# Binder design against a CheX-like protein

The target is a chemotaxis phosphatase CheX-like protein from Micrococcales.

Target sequence: MSALDTTLIADPAQILGVAQDVFAALIDDGEVLVHEGVAPESFANPVTAWVDMRRADSSHGVRTMVRAEEADAHLVVRALLRMEPDEPVGEEDLVDAFGEIANVVGGNLKSLLPEHAELTLPTVAAEPPVLAHEMMVAQTPLAWRGACFVISLWMLV

Starting minibinder sequence: SDDEDFREFLEYELDYLEQFLKRKSDEFPEEQLEDFRKRIDDIREDIEEGVDDRDEFMKRLRDLVVGVLWSKREGRELRER

Folding the sequences together gives this model.
Amino acid sequence: MSALDTTLIADPAQILGVAQDVFAALIDDGEVLVHEGVAPESFANPVTAWVDMRRADSSHGVRTMVRAEEADAHLVVRALLRMEPDEPVGEEDLVDAFGEIANVVGGNLKSLLPEHAELTLPTVAAEPPVLAHEMMVAQTPLAWRGACFVISLWMLV
Amino acid sequence: SDDEDFREFLEYELDYLEQFLKRKSDEFPEEQLEDFRKRIDDIREDIEEGVDDRDEFMKRLRDLVVGVLWSKREGRELRER
């Protein structure tokens, strides 16, 4: 019984393409506005959303994480929910909308796997559970309308 | 392959939204829950007939996602009046 094969989805070009498709479809009315970004050295006030995919018969899995500075995450939330530019983003809106971004990104990546796997519900928090750096399979920095975010994949044991 | 991948994505997201509605059912008016469930089912039926226009299916999915999230926000605001 093999672990999930992440070769295809760990490719930065594939992750970029998925992000472009998701944002164009859900937020940008068909326009492709996501492009390669630069990884920040650190996040001052991070927001992280993640979903896990795993086979029903295995404890091994893959975590898809979307991480951004809080102000950037709020920009994405406002755009998805068609909010006013300076409208405050409440905690429930952040969890629902930023979590949905992680869910749709993770679902797109899952659909590219040769094996069937299940996704968990999204979780949103400032700091995810600590994972050893060696578990990271991919890290792809992206930019959207001046907002920066990072999509990363992690092998779960 | 690409068409099969897109179909699986649509099915996954519709299943997720259905579960979201079940878990958060107390936060929605019953009439809106019934409407969202019907819209999910309609999209599922159309997927079974074939995904011939990806852009149209994505627009329908977006409207559903945004509608669900806005409905939940609206219900929260009414309770907090």

All structures and binding outcomes here come from computation, not from experiment.

## Round 1: D5A and E11L

With D5A and E11L in its first helix, the binder is more likely to bind than the starting design, by the model. D5 only grazes the target's S111 and L112, whereas A5 rests against S111 and forms a backbone hydrogen bond with it. A small, uncharged side chain may let the helix settle closer. Position 11 has no lasting target contact either way, though its contribution cannot be separated. Both changes are kept.

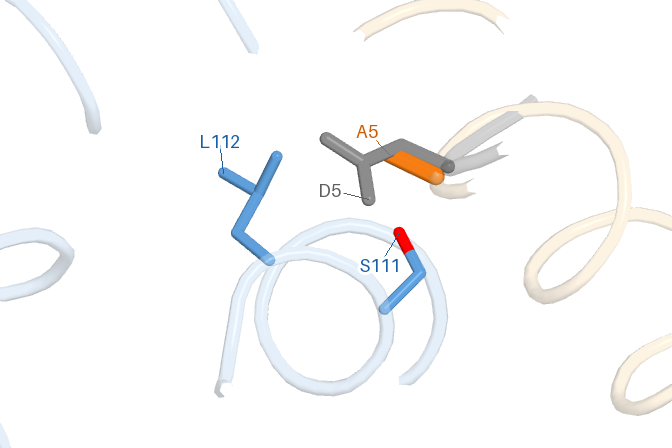
D5A beside target S111 and L112, with the old side chain gray, the new one orange and target residues blue. Dashes in these pictures mark polar contacts in a single prediction; the text follows the consensus of the predictions, so the two can differ.

## Round 2: Y12V and V66A

The variant carrying Y12V and V66A underperforms the best design so far by a wide margin in silico. It cannot be placed reliably on the target. Binder Y12, which initially touches target N103, G107, K110 and L119, has had no stable contact since round 1, and V66, in the third helix, only brushes target L80 and R82. Such faint contacts do not explain the loss. Both changes are dropped.

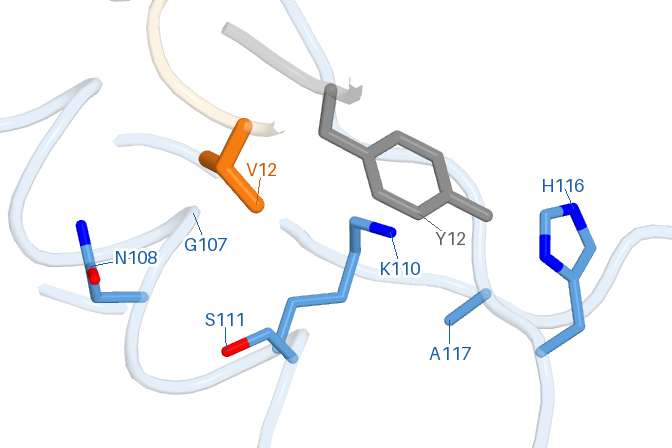
Y12V with target G107, N108, K110, S111, H116 and A117.

## Round 3: E27D and K72R

E27D with K72R leaves the design about as likely to bind, by the model. Shortening binder residue 27 removes a close approach to the like-charged target E92. In the third helix, R72 preserves the salt bridges that K72 makes with target E92 and D96, suggesting that either positive side chain serves. Neither change is adopted.

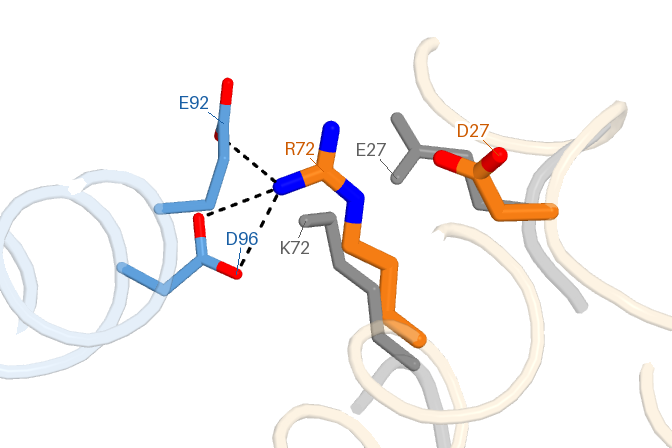
K72R and E27D near target E92 and D96.

## Round 4: W70T and R76K

Together, W70T and R76K underperform in silico. Binder W70 lies against target L81 and hydrogen-bonds to its backbone; threonine retains the touch but loses the bond. R76 bridges to target E92 and D93, while lysine, with its narrower charged tip, holds only E92. Either loss could matter, and both original residues stay.

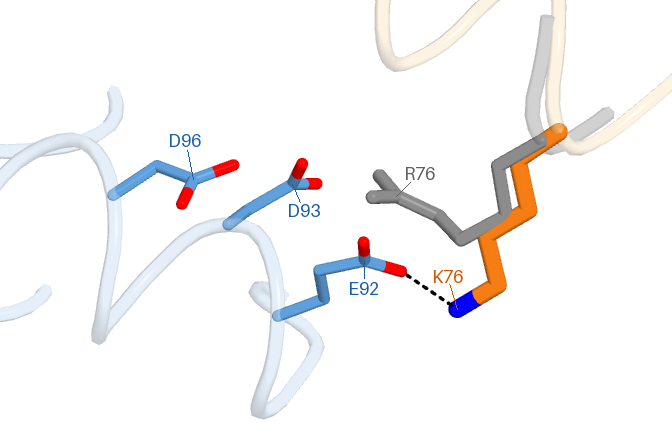
R76K with target E92, D93 and D96.

## Round 5: R73F

R73F alone makes the binder far less likely to bind, by the model. The arginine, in the third helix, forms salt bridges with target E87 and D93. Phenylalanine offers these carboxylates neither charge nor a hydrogen bond donor, which probably explains why no dependable complex emerges. R73 stays.

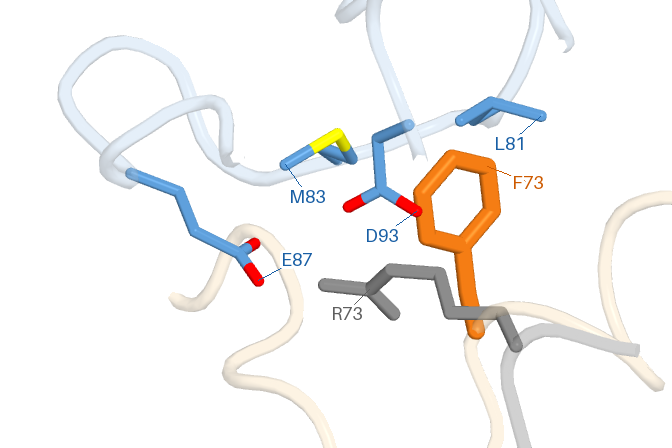
R73F laid onto the earlier design's pose, with target L81, M83, E87 and D93.

## Round 6: Y12W

After Y12W, the design performs about the same in silico. The larger ring reaches target N103 and L119, where the tyrosine has no persistent partner, and binder L69 picks up contact with target D96. Added contact evidently need not improve a prediction, and the change is set aside.

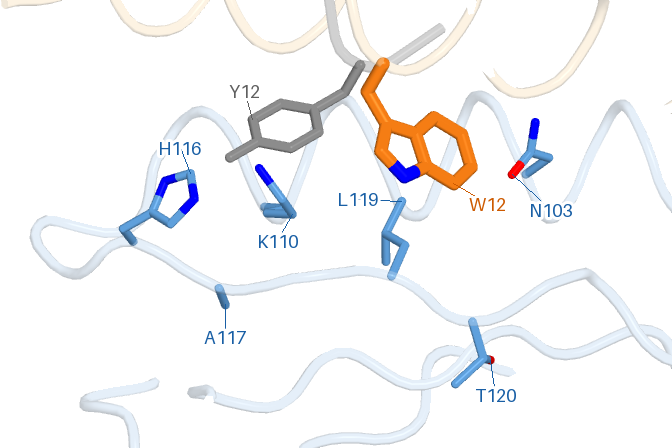
Y12W among target N103, K110, H116, A117, L119 and T120.

## Round 7: F20Y and K72E

A large drop in silico follows F20Y and K72E. The model finds no trustworthy binding arrangement. K72E puts a negative charge where lysine pairs with target E92 and D96, so repulsion is a plausible cause. F20Y also adds a hydroxyl to a first-helix ring that skims D96, and may share the blame. Both are discarded.

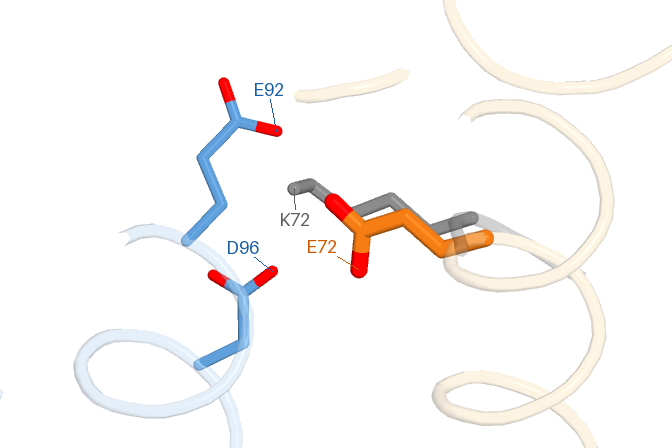
K72E beside target E92 and D96.

## Round 8: V65T and K72R

Combining V65T with K72R leaves the binder much less likely to bind, by the model. Its position on the target becomes uncertain. Since K72R is tolerated in round 3, suspicion falls on V65T. Binder V65 sits against target E100, and threonine has a similar shape but trades a methyl group for a hydroxyl, suggesting that this site needs a nonpolar surface. Neither change is kept.

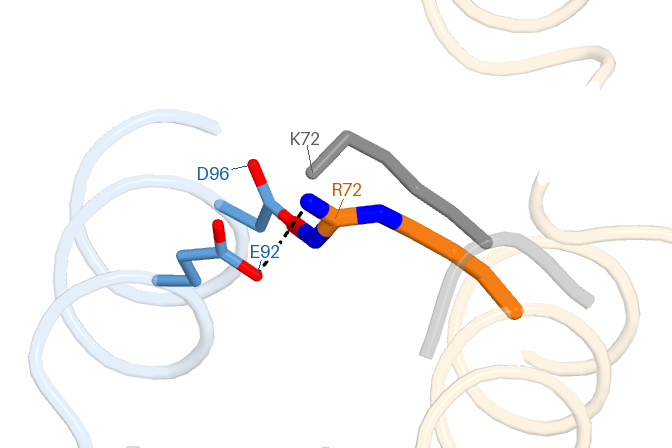
K72R with target E92 and D96.

## Round 9: E8Q and L69V

The E8Q and L69V variant underperforms in silico. Binder residue 8 loses its marginal contact with target S111. V69 still meets target L81 and adds D96, while binder M58, D63 and V66 gain contacts with target L26, R82 and L81, respectively. These gains do not account for the decline, although the shorter valine may fill its site less well. Both changes are left behind.

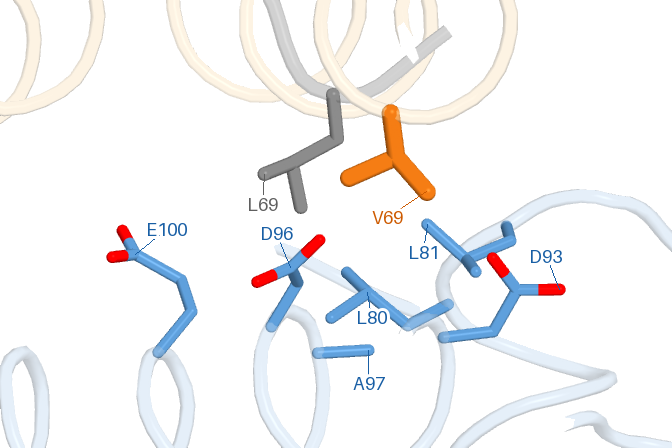
L69V with target L80, L81, D93, D96, A97 and E100.

## Round 10: R73D

On its own, R73D underperforms severely in silico. Aspartate brings a negative charge to the spot where arginine pairs with target E87 and D93, and no reliable complex is predicted. Alongside round 5, this suggests that the site needs a positive partner, which neither a nonpolar ring nor an acid supplies. R73 is retained.

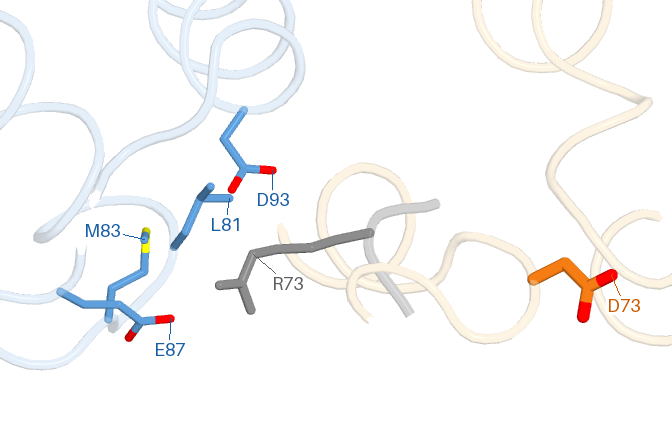
R73D laid onto the earlier design's pose, near target L81, M83, E87 and D93.

## Round 11: F9S and Y16K

With F9S and Y16K, binding is less likely, by the model. In the first helix, F9 covers target V104 and N108, and Y16 lies across N103, L121 and P122. Serine only brushes N108, and lysine makes glancing contact with N103, L119 and T120. Losing these broad aromatic surfaces probably loosens the helix's fit, though the effects are not separated. Both rings stay.

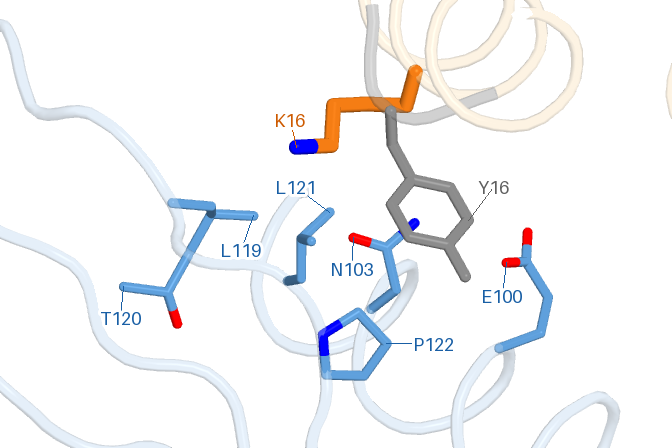
Y16K with target E100, N103, L119, T120, L121 and P122.

## Round 12: L69N and R73Y

L69N paired with R73Y heavily underperforms in silico. The binder has no convincing placement. Asparagine puts a polar amide where leucine meets target L81, and tyrosine removes the charge facing target E87 and D93. Given the earlier results at position 73, the latter could be enough, so the cost of L69N is unknown. Both are dropped.

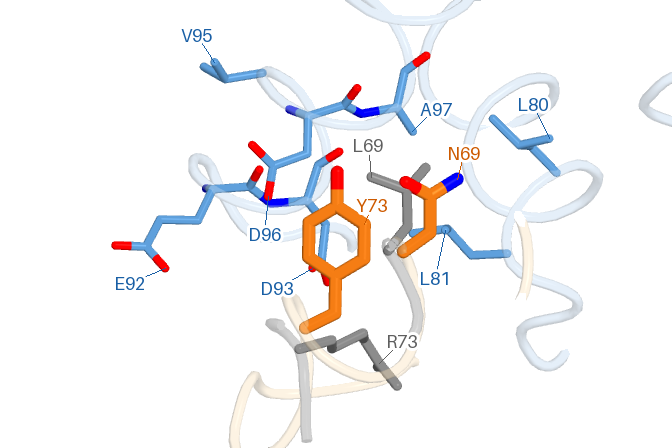
R73Y and L69N laid onto the earlier design's pose, with target L80, L81, E92, D93, D96 and A97.

## Round 13: Y12D

The single change Y12D outperforms the best design so far in silico. Where tyrosine has no stable partner, aspartate forms a salt bridge with target K110. Binder E8, a helical turn away, now pairs with K110 too, and L69 gains contact with target D96. Matching the lysine's charge appears more useful than the added bulk of round 6. D12 is carried forward.

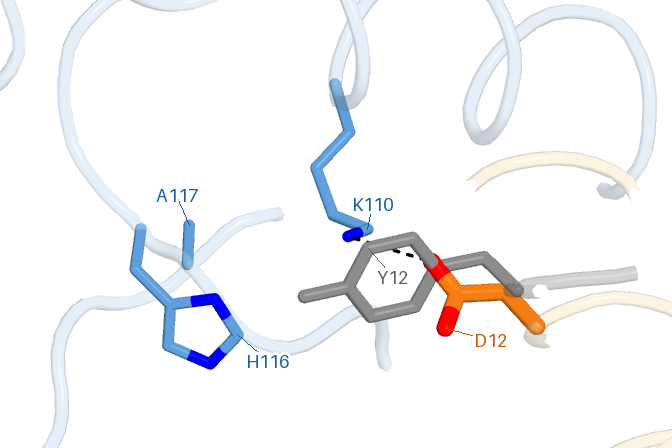
Y12D near target K110, H116 and A117.

## Round 14: D12Q and R62W

D12Q and R62W make the design far less likely to bind, by the model. Glutamine hydrogen-bonds to target K110 but cannot form a salt bridge. In the third helix, W62 touches target A25, L26 and V104, giving up arginine's salt bridge with D29. Binder A5 and L69 also lose contact with target S111 and A97, respectively. The lost charge pairs may outweigh the new nonpolar contact and the end of R62's proximity to the like-charged target R82. Neither change is adopted.

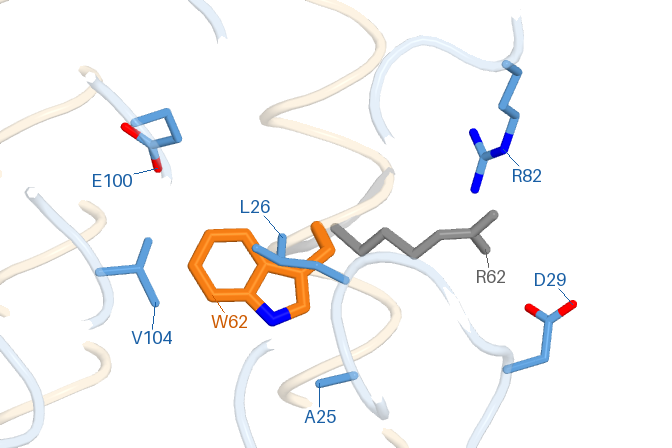
R62W with target A25, L26, D29, R82, E100 and V104.

## Round 15: E45R and L69F

Introducing E45R and L69F makes the binder more likely to bind, by the model. Like leucine, F69 contacts target L81 and D96, but it reaches E100 in place of A97. The ring may better cover the leucine and the nonpolar stems of the acidic residues. Position 45, in the second helix, has no lasting target contact, so L69F is the likelier cause, though it is not tested alone. Both changes are kept.

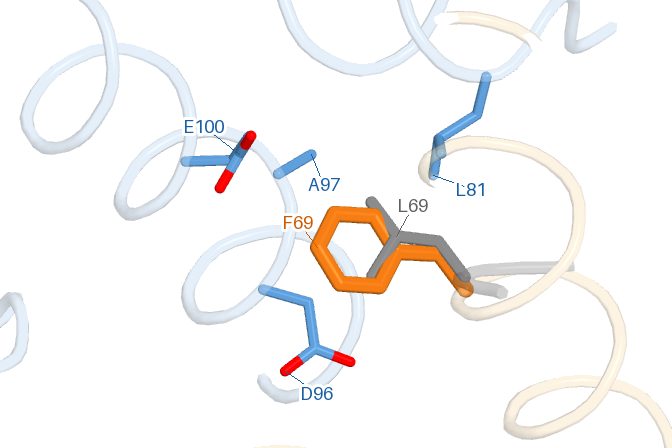
L69F among target L81, D96, A97 and E100.

## Round 16: V65I and V66L

With V65I and V66L, the design outperforms the best design so far in silico. I65 keeps the contact with target E100 and extends to L26. L66 settles against target L81 and R82, where valine only skims L80. Each change adds one carbon, and together they plausibly fill spare room between the third helix and the target. Both are carried forward.

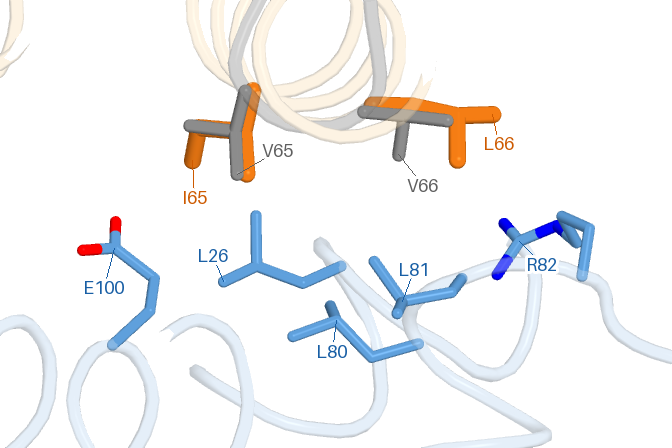
V66L and V65I with target L26, L80, L81, R82 and E100.

## Round 17: E8I and R73H

The pair E8I and R73H underperforms sharply in silico. Binder I8 touches target S111 but forfeits the salt bridge with K110. H73 contacts target M83 and hydrogen-bonds to D93, yet loses the salt bridges with E87 and D93. Histidine is shorter than arginine and mostly neutral, so this fits the apparent need for charge at position 73, though E8I may also contribute. Both are discarded.

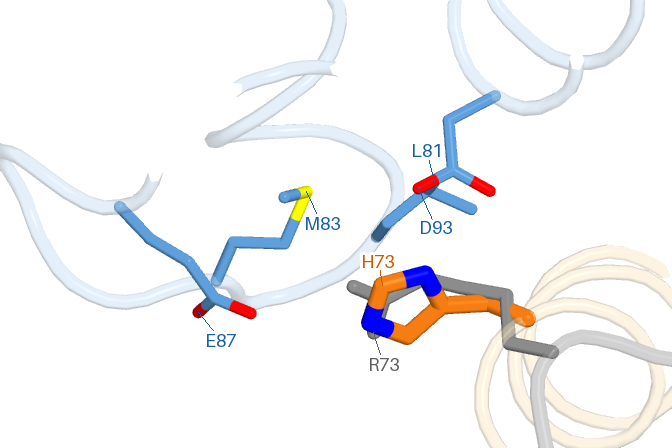
R73H with target L81, M83, E87 and D93.

## Round 18: R44K and V51P

R44K with V51P is roughly as likely to bind as the best design so far, by the model. Neither position 44, in the binder's second helix, nor position 51, in a loop, holds a contact with the target before or after. Binder W70 no longer rests against target L81, with no evident net cost. Neither change is kept.

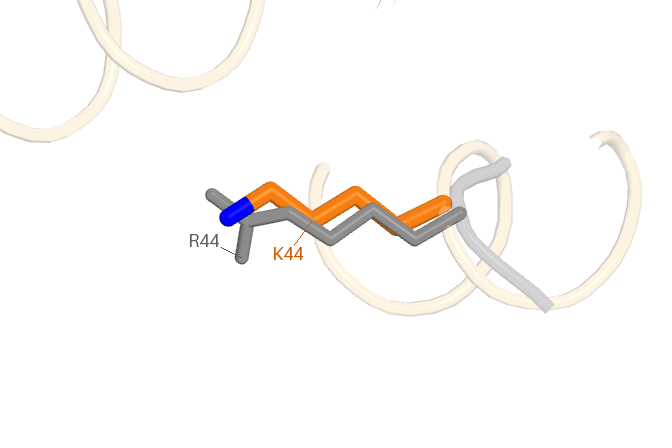
R44K, with no target residue close enough to be drawn.

## What the target wants from a binder

The best design overall comes from round 16 and carries D5A, E11L, Y12D, E45R, V65I, V66L and L69F. The model places it confidently and rates it far more likely to bind than the starting design.

Final sequence: SDDEAFREFLLDELDYLEQFLKRKSDEFPEEQLEDFRKRIDDIRRDIEEGVDDRDEFMKRLRDLILGVFWSKREGRELRER

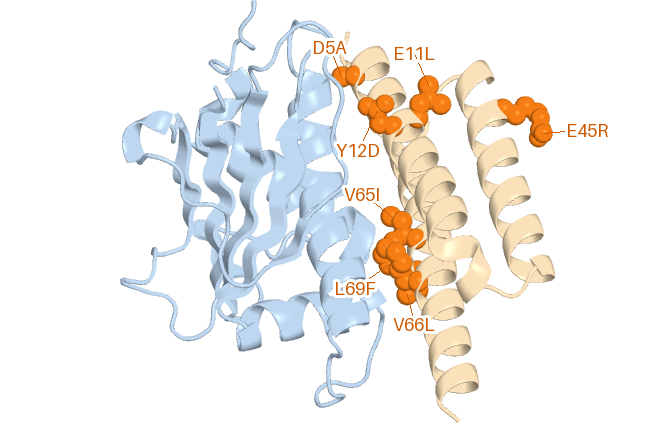
The final complex, with the target pale blue, the binder pale orange and side chains that differ from the start as orange spheres.

Along the binder's first helix, the predictions favor a small residue at 5 beside target S111, and acidic residues at 8 and 12 facing target K110. They favor aromatic rings at 9, over target V104 and N108, and at 16, over N103, L121 and P122.

Along the third helix, they favor substantial nonpolar side chains, I65, L66 and F69, against the target surface around L26, L81 and E100, with W70 hydrogen-bonding to the L81 backbone. Positive residues flank this patch: binder R62 meets target D29, while lysine or arginine at 72 and arginines at 73 and 76 face target E87, E92, D93 and D96.

The clearest thing to avoid in these predictions is replacing R73, the only position where single changes cause a large loss. Paired changes also argue, less directly, against an acid at 72, polar or smaller residues in the nonpolar patch, loss of the first-helix rings, and trading salt bridges for bulk.